The target is a thioredoxin-like fold domain-containing protein from Burkholderiales, possibly a single domain of it. Its site combines a helical stretch bearing proline, tryptophan and charged side chains with several neighbouring loops.

Target sequence: MPAASQSGIQNSAKTPFLAWPADLRQAALAAHARGEPIVLMVSLPGCPWCELLRRNYLGPMQSEGVAAYEFMLQERNRNLIDFRAQRTTPAAFSTANKVTMTPTVLFLGREGQEVAPRIEGVASADFIGAILDERLATARARIKTMR

Starting design, a 93-residue minibinder: QLIYFMLDPELLSAEELLEMVEHFEKVLFFFIKKNNVDESVIDNFRKLAEEFEEAVKKGESDEKLDKLFDEVRAEFSKQMMKLIDLEEEKRKQ

Predicted structure:
């Protein structure tokens, strides 16, 4: 589990940071074996809706076994392994995947393909939970049809 | 409909940062009205937003604009988290 002193200190003093995806390829393979997508939230420090998603939705979902991960959009000096087994950073990964706003929630299959439409921002605070549930269900259904 | 989001400020021009400040204000106002909160709670945010806008108009240095924007963002986050907590408390009742 990432340390509580990460870039989420200002926002996540009340809630734990989601998991750091040191190796997205390995995480995705393990999740796929369980019929699960990778659920990746791209955040920024001081993002209230990122905190809401973490606290009320993605954190509880992770506790129930969802492969939920998080990194910060602006991180340029923290390395991770991408779906092509190559070194990248959150900033470079975000650019490559056209992630420009937070929160963005990606639903990724074993090869990094989006297996449900991403969530960009929060359009309705009253319905975000239902939208997350629908996207997760869509992703799981898609994964069942994949090898 | 109003969509809440935050862009990476390191990638934005002064004009784009000002657009982001205007977005923050719209979001705060929406939630204040939704929750029947006194508008005065965002007076400090508005003061900081005006200071930032004036700094942009004056052509202040990027360093000063970044510092002022960080102050605006911090105040936005502070007030927005209070509104989120308020809504959560109302849902528990």
């Amino acid at each position: 589990m990432p340390a509580a002193s990460q870039s989420g200190i200002q926002n996540s003093a009340k809630t734990p940071f989601l998991a750091w995806p040191a190796d997205l390829r390995q995480a995705a393979l393990a999740a796929h074996a369980r019929g699960e997508p990778i659920v990746l939230m791209v955040s920024l420090p001081g993002c209230p809706w990122c905190e809401l998603l973490r606290r009320n939705y993605l954190g509880p979902m992770q506790s129930e076994g969802v492969a939920a991960y998080e990194f910060m959009l602006q991180e340029r000096n923290r390395n991770l392994i991408d779906f092509r087994a190559q070194r990248t950073t959150p900033a470079a990964f975000s650019t490559a995947n056209k992630v420009t706003m937070t929160p963005t929630v990606l639903f990724l299959g074993r090869e990094g393909q989006e297996v449900a439409p991403r969530i960009e921002g929060v359009a309705s605070a009253d319905f975000i939970g239902a939208i997350l549930d629908e996207r997760l269900a869509t992703a799981r259904a898609r994964i069942k049809t994949m090898r | 409909q109003l969509i809440y989001f935050m862009l990476d400020p390191e990638l934005l021009s002064a004009e784009e940062l000002l657009e982001m400040v205007e977005h923050f204000e719209k979001v705060l106002f929406f939630f204040i009205k939704k929750n029947n909160v006194d508008e005065s709670v965002i007076d400090n945010f508005r003061k900081l937003a005006e200071e930032f806008e004036e700094a942009v108009k004056k052509g202040e240095s990027d360093e000063k604009l970044d510092k002022l924007f960080d102050e605006v963002r911090a105040e936005f986050s502070k007030q927005m988290m209070k509104l989120i907590d308020l809504e959560e408390e109302k849902r528990k009742q």

All structures and binding effects here are computed predictions, not experimental findings. Every mutation is in the binder.

Round 1. Against the starting design, Met6Ala is predicted to lose on binding. Binder Met6, in a loop near the N-terminus, lies against target Leu44, Gly46 and Cys47. Alanine keeps a backbone hydrogen bond to target Thr102 but gives up that packing, and binder Tyr4 loses its backbone bond to target Val122. The methionine side chain appears to help seat the loop.

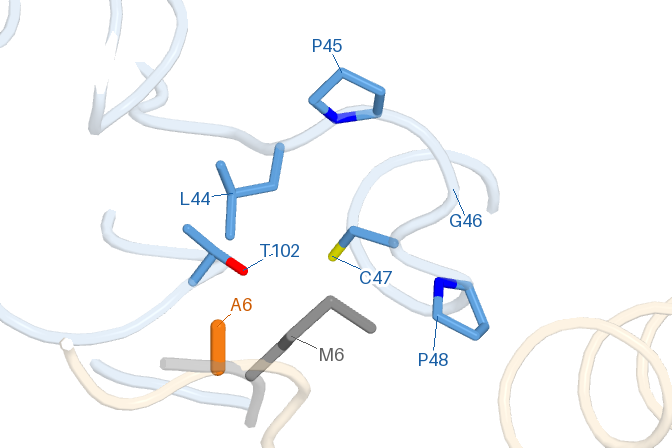
Met6Ala near target Leu44, Gly46, Cys47 and Thr102, with the old side chain gray, the new one orange and target residues blue. These views use one predicted model apiece and draw its polar contacts as dashes; the description keeps to bonds found in a majority of the models.

Round 2. For the Glu88Arg variant, we'd expect weaker binding than the running best's. Binder Glu88, on helix 3, only grazes target Arg55 and Asn56. Arginine reaches Asn56 and hydrogen-bonds to target Tyr57, but brings a positive charge close to Arg55. Repulsion plausibly outweighs the new contacts.

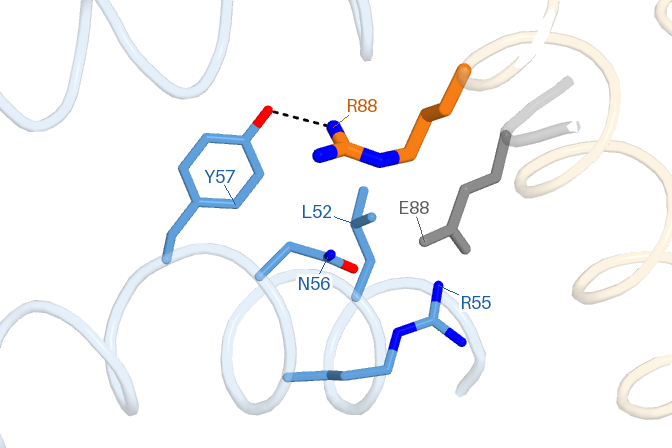
Glu88Arg beside target Arg55, Asn56 and Tyr57.

Round 3. If the binder takes on Phe5Trp, its predicted engagement with the target is preserved. Either ring at this loop position rests on target Met101. Binder Tyr4 gains target Cys47 and Pro103, while binder Met6 loses target Gly46. The larger ring offers no evident net benefit and is not kept.

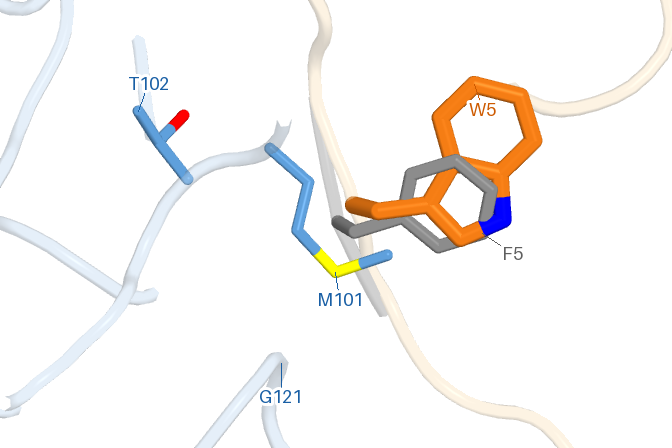
Phe5Trp beside target Met101, Thr102 and Gly121.

Round 4. Variant Leu28Phe+Glu88Ile, predicted outcome: on par with the running best. Binder position 28, on helix 1, makes no lasting target contact with either side chain. Isoleucine at 88 only brushes target Leu52, Arg55 and Asn56, and binder Arg91 gains contact with target Asp126. Both mutations seem peripheral, and neither is retained.

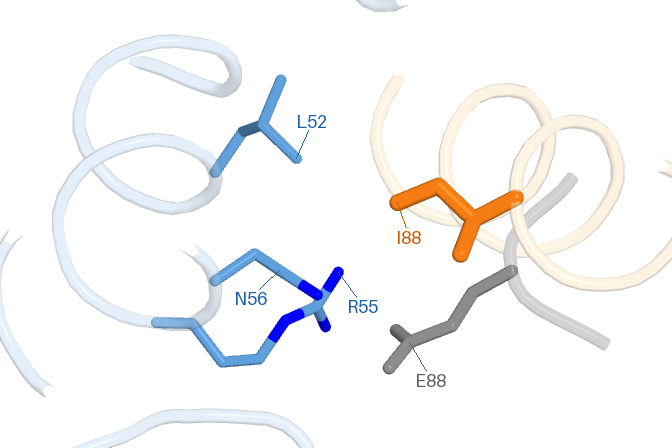
Glu88Ile near target Leu52, Arg55 and Asn56.

Round 5. Phe76Trp is expected to come out behind the running best. Binder Phe76, on helix 3, sits against target Pro48, and tryptophan adds target Trp49. Further along, the helix gains contacts with target Leu52 and Ala125. These gains do not explain the decline.

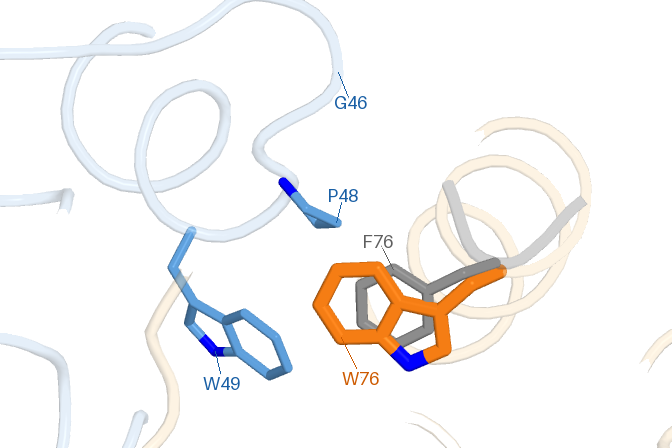
Phe76Trp beside target Gly46, Pro48 and Trp49.

Round 6. Against the running best, Leu7Arg is predicted to win on binding. The binder's loop leucine leans on target Met101, whereas arginine only skims target Leu44, Thr100 and Met101. The contacts give no clear reason for the gain, though a polar side chain may suit a partly exposed position. Leu7Arg is carried forward.

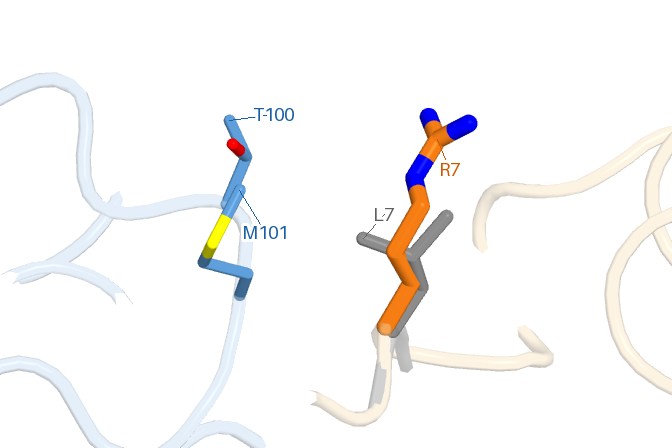
Leu7Arg near target Thr100 and Met101.

Round 7. For Ile3Tyr+Asp8Leu, we'd expect far weaker binding than the running best's. In the binder loop, tyrosine keeps Ile3's contact with target Gly121, adds Val122 and Ala123, and hydrogen-bonds to the target's Glu120 backbone. Leucine at 8 stays against target Leu73 and Gln74 but cannot replace aspartate's salt bridge to target Arg76. Binder Glu10 also loses its bridge to Arg76, and binder Met6 and Ser77 lose packing against target Gly46. Lost charge pairing is a plausible cause, but the mutations are not separated.

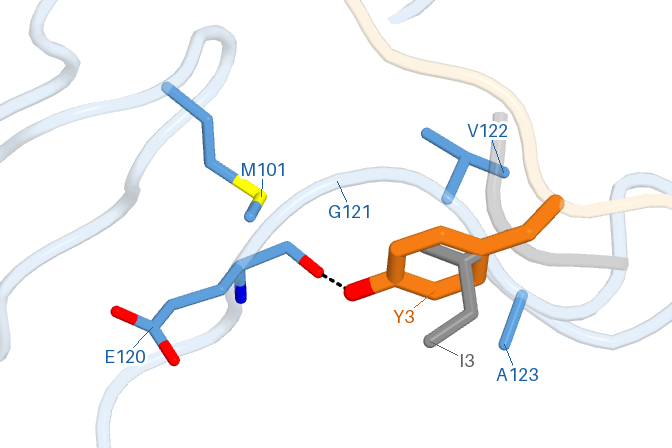
Ile3Tyr beside target Glu120, Gly121, Val122 and Ala123.

Round 8. If the binder takes on Phe5Ala, its predicted engagement is impaired. Alanine still meets target Met101, and binder Ile3 gains target Ala123. Since tryptophan is tolerated here, the likely explanation is that a methyl group covers less of Met101 than an aromatic ring does.

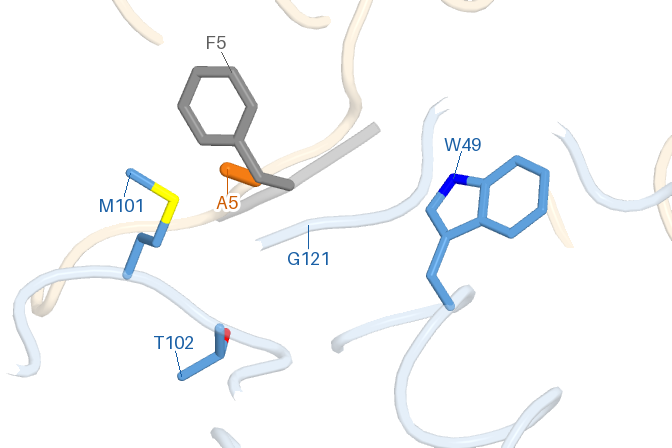
Phe5Ala near target Trp49, Met101, Thr102 and Gly121.

Round 9. Variant Ser77His, predicted outcome: tighter than the running best. Binder Ser77, on helix 3, touches target Gly46 and hydrogen-bonds to its backbone. Histidine trades that bond for one to target Glu51 and lies across both Gly46 and Pro48, while binder Ile3 gains target Ala123. A polar ring seems to suit this spot, where a proline neighbours an acid. Ser77His joins Leu7Arg in the running best.

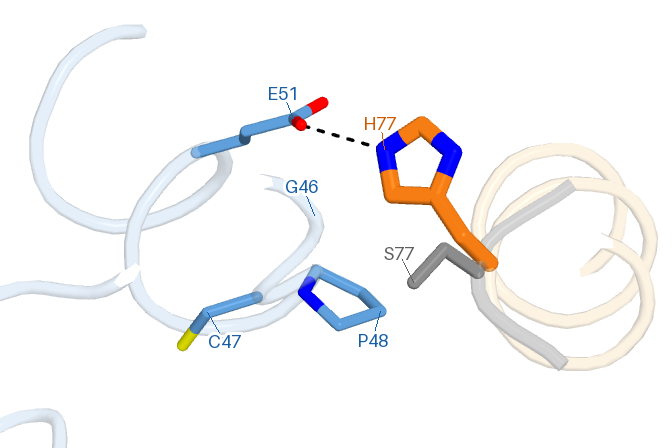
Ser77His beside target Gly46, Pro48 and Glu51.

Round 10. Met6Trp is expected to come out far behind the running best. Tryptophan retains the contacts with target Leu44, Cys47 and Thr102 and adds Gly46 and Pro48. Elsewhere, target Trp49 loses binder Phe31 while gaining binder Val27 and Phe76. Binder Asp8 leaves target Leu73, and binder Glu88 loses a salt bridge to target Arg55. The bulky ring may fit only by shifting the rest of the interface.

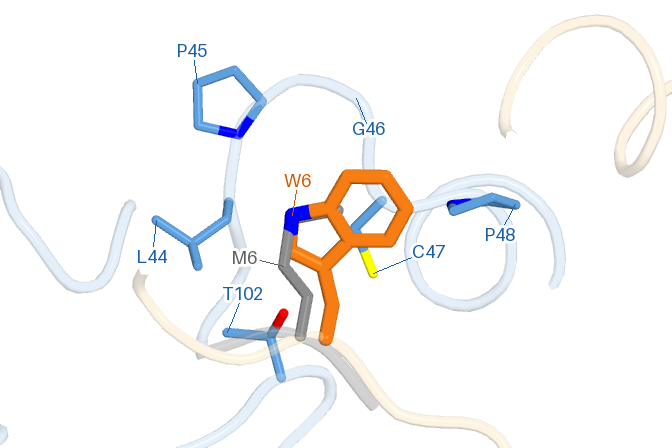
Met6Trp beside target Leu44, Cys47, Pro48 and Thr102.

Round 11. Against the running best, Asp8Arg is predicted to lose heavily on binding. Arginine lies along target Leu73 and Gln74, but replaces the salt bridge to target Arg76 with a like-charge encounter. Binder Glu10 loses its bridge too. This single mutation supports the idea that Arg76 favors acidic partners.

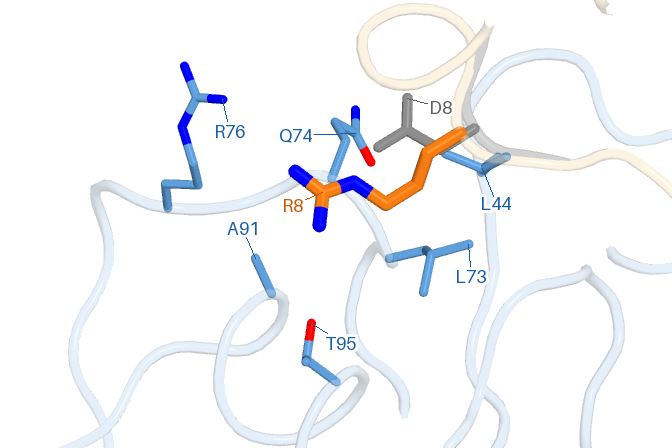
Asp8Arg near target Leu73, Gln74 and Arg76.

Round 12. For Met6Ile+Asp85Glu, we'd expect weaker binding than the running best's. Isoleucine preserves the contacts with target Leu44, Cys47 and Thr102. On helix 3, the longer glutamate loses Asp85's salt bridge and scarcely meets target Arg55. Binder Asp8 and Val27 gain target Gln74 and Trp49 respectively, while binder Ile3 loses target Ala123. Either the missing bridge or isoleucine's branched shape could be responsible.

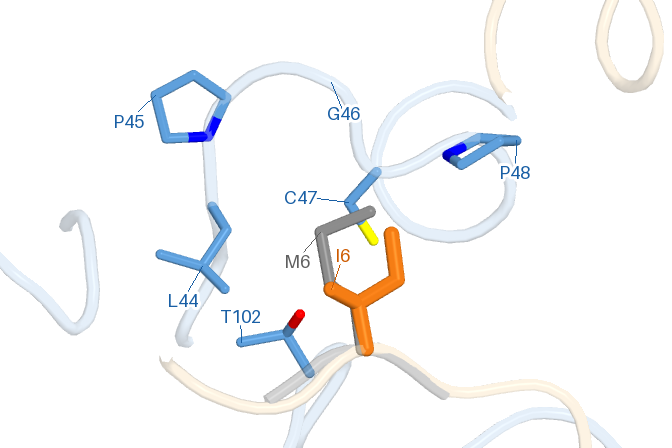
Met6Ile beside target Leu44, Cys47 and Thr102.

Round 13. With Asp8Ser, the binder's modelled engagement is impaired. Serine keeps target Leu73 and hydrogen-bonds to target Gln74, which binder Glu10 now also touches, but position 8's bridge to target Arg76 is gone. Removing the charge costs less than reversing it, consistent with an electrostatic role.

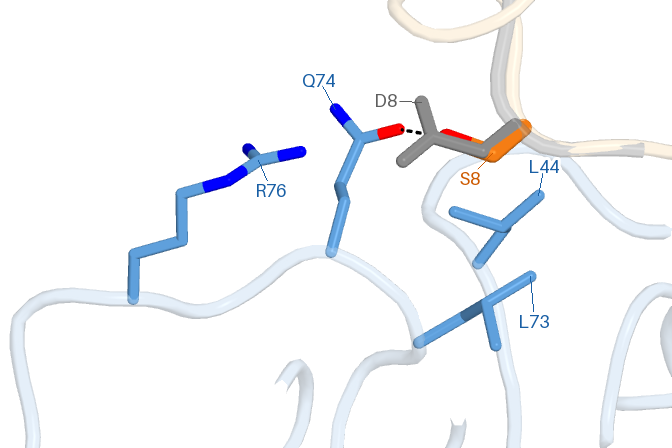
Asp8Ser near target Leu73, Gln74 and Arg76.

Round 14. Variant Leu2Trp+Ile3Glu, predicted outcome: far looser than the running best. Binder Leu2 has only glancing contact with target Val122 and Ala123, and tryptophan finds no stable partner. Glutamate gives up Ile3's packing against target Gly121 and Ala123 and merely grazes Val122. A charge may suit this nonpolar stretch poorly, though neither mutation is isolated.

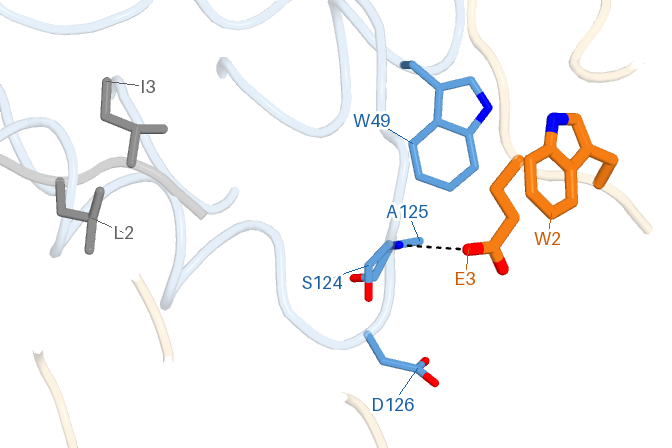
Leu2Trp+Ile3Glu, with the old binder laid onto the new pose, near target Trp49, Ser124, Ala125 and Asp126.

Round 15. Tyr4Phe+Glu87Asp is expected to come out ahead of the running best. In the binder loop, phenylalanine keeps target Trp49 and the backbone bond to target Val122, while exchanging packing against Pro48 for packing against Val122. Binder Val27 also reaches Trp49. On helix 3, Glu87 hardly contacts target Ala125, and aspartate sits near the like charge of target Asp126. Dropping a hydroxyl in nonpolar surroundings looks the likelier benefit, but the credit cannot be assigned. Both mutations are carried forward.

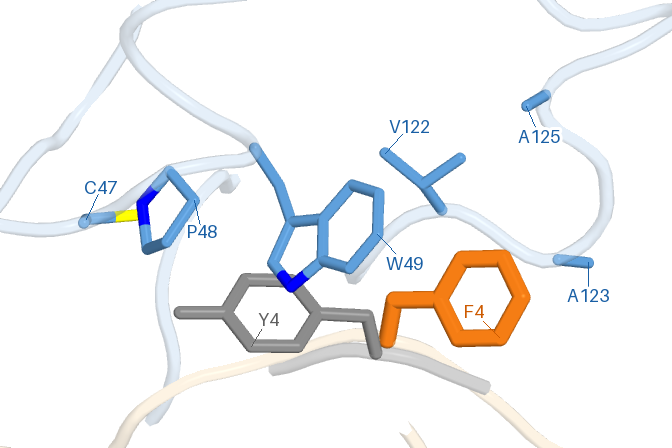
Tyr4Phe beside target Pro48, Trp49 and Val122.

Round 16. Against the running best, Phe5Leu+Met80His is predicted to lose heavily on binding. Beforehand, binder Phe5 covers target Met101, and binder Met80, on helix 3, covers target Pro48 and Trp49. The variant cannot be placed reliably on the target, so its contacts are unknown. Losing the aromatic ring at 5, adding polarity at 80, or both may be responsible.

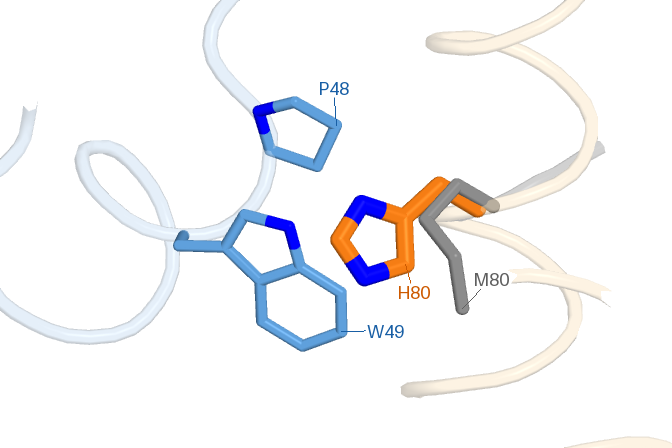
Met80His, with the variant laid onto the earlier design's pose, near target Pro48 and Trp49.

The overall best is Tyr4Phe+Leu7Arg+Ser77His+Glu87Asp. It is predicted to bind far better than the start, with a confidently modelled interface.

Final sequence: QLIFFMRDPELLSAEELLEMVEHFEKVLFFFIKKNNVDESVIDNFRKLAEEFEEAVKKGESDEKLDKLFDEVRAEFHKQMMKLIDLDEEKRKQ

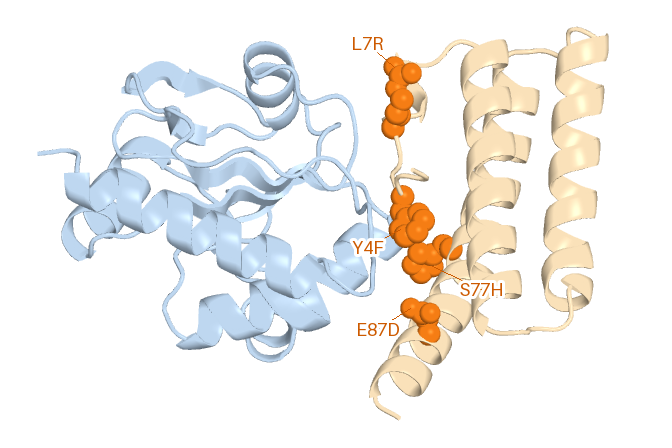
The whole final complex, with the target pale blue, the binder pale orange and side chains that differ from the start as orange spheres.

For this target, the predictions favor a binder loop whose backbone pairs with target Val122 and Thr102 through positions 4 and 6. Its preferred side chains are isoleucine at 3, phenylalanine at 4, an aromatic ring at 5, flexible methionine at 6 and arginine over leucine at 7. Acids at 8 and 10 face target Arg76.

Around target Pro48 and Trp49, the favored design presents a nonpolar face of binder Val27, Phe31, Phe76, Met80, Met81 and Ile84, with binder His77 reaching target Glu51. Binder Asp85 and Glu88 pair with target Arg55, and binder Lys34 and Arg91 with target Asp126.

The predictions disfavor positive charge beside target Arg55 or Arg76, loss of the acid at binder position 8, alanine at 5 or 6, and tryptophan at 6 or 76, even where it adds contacts.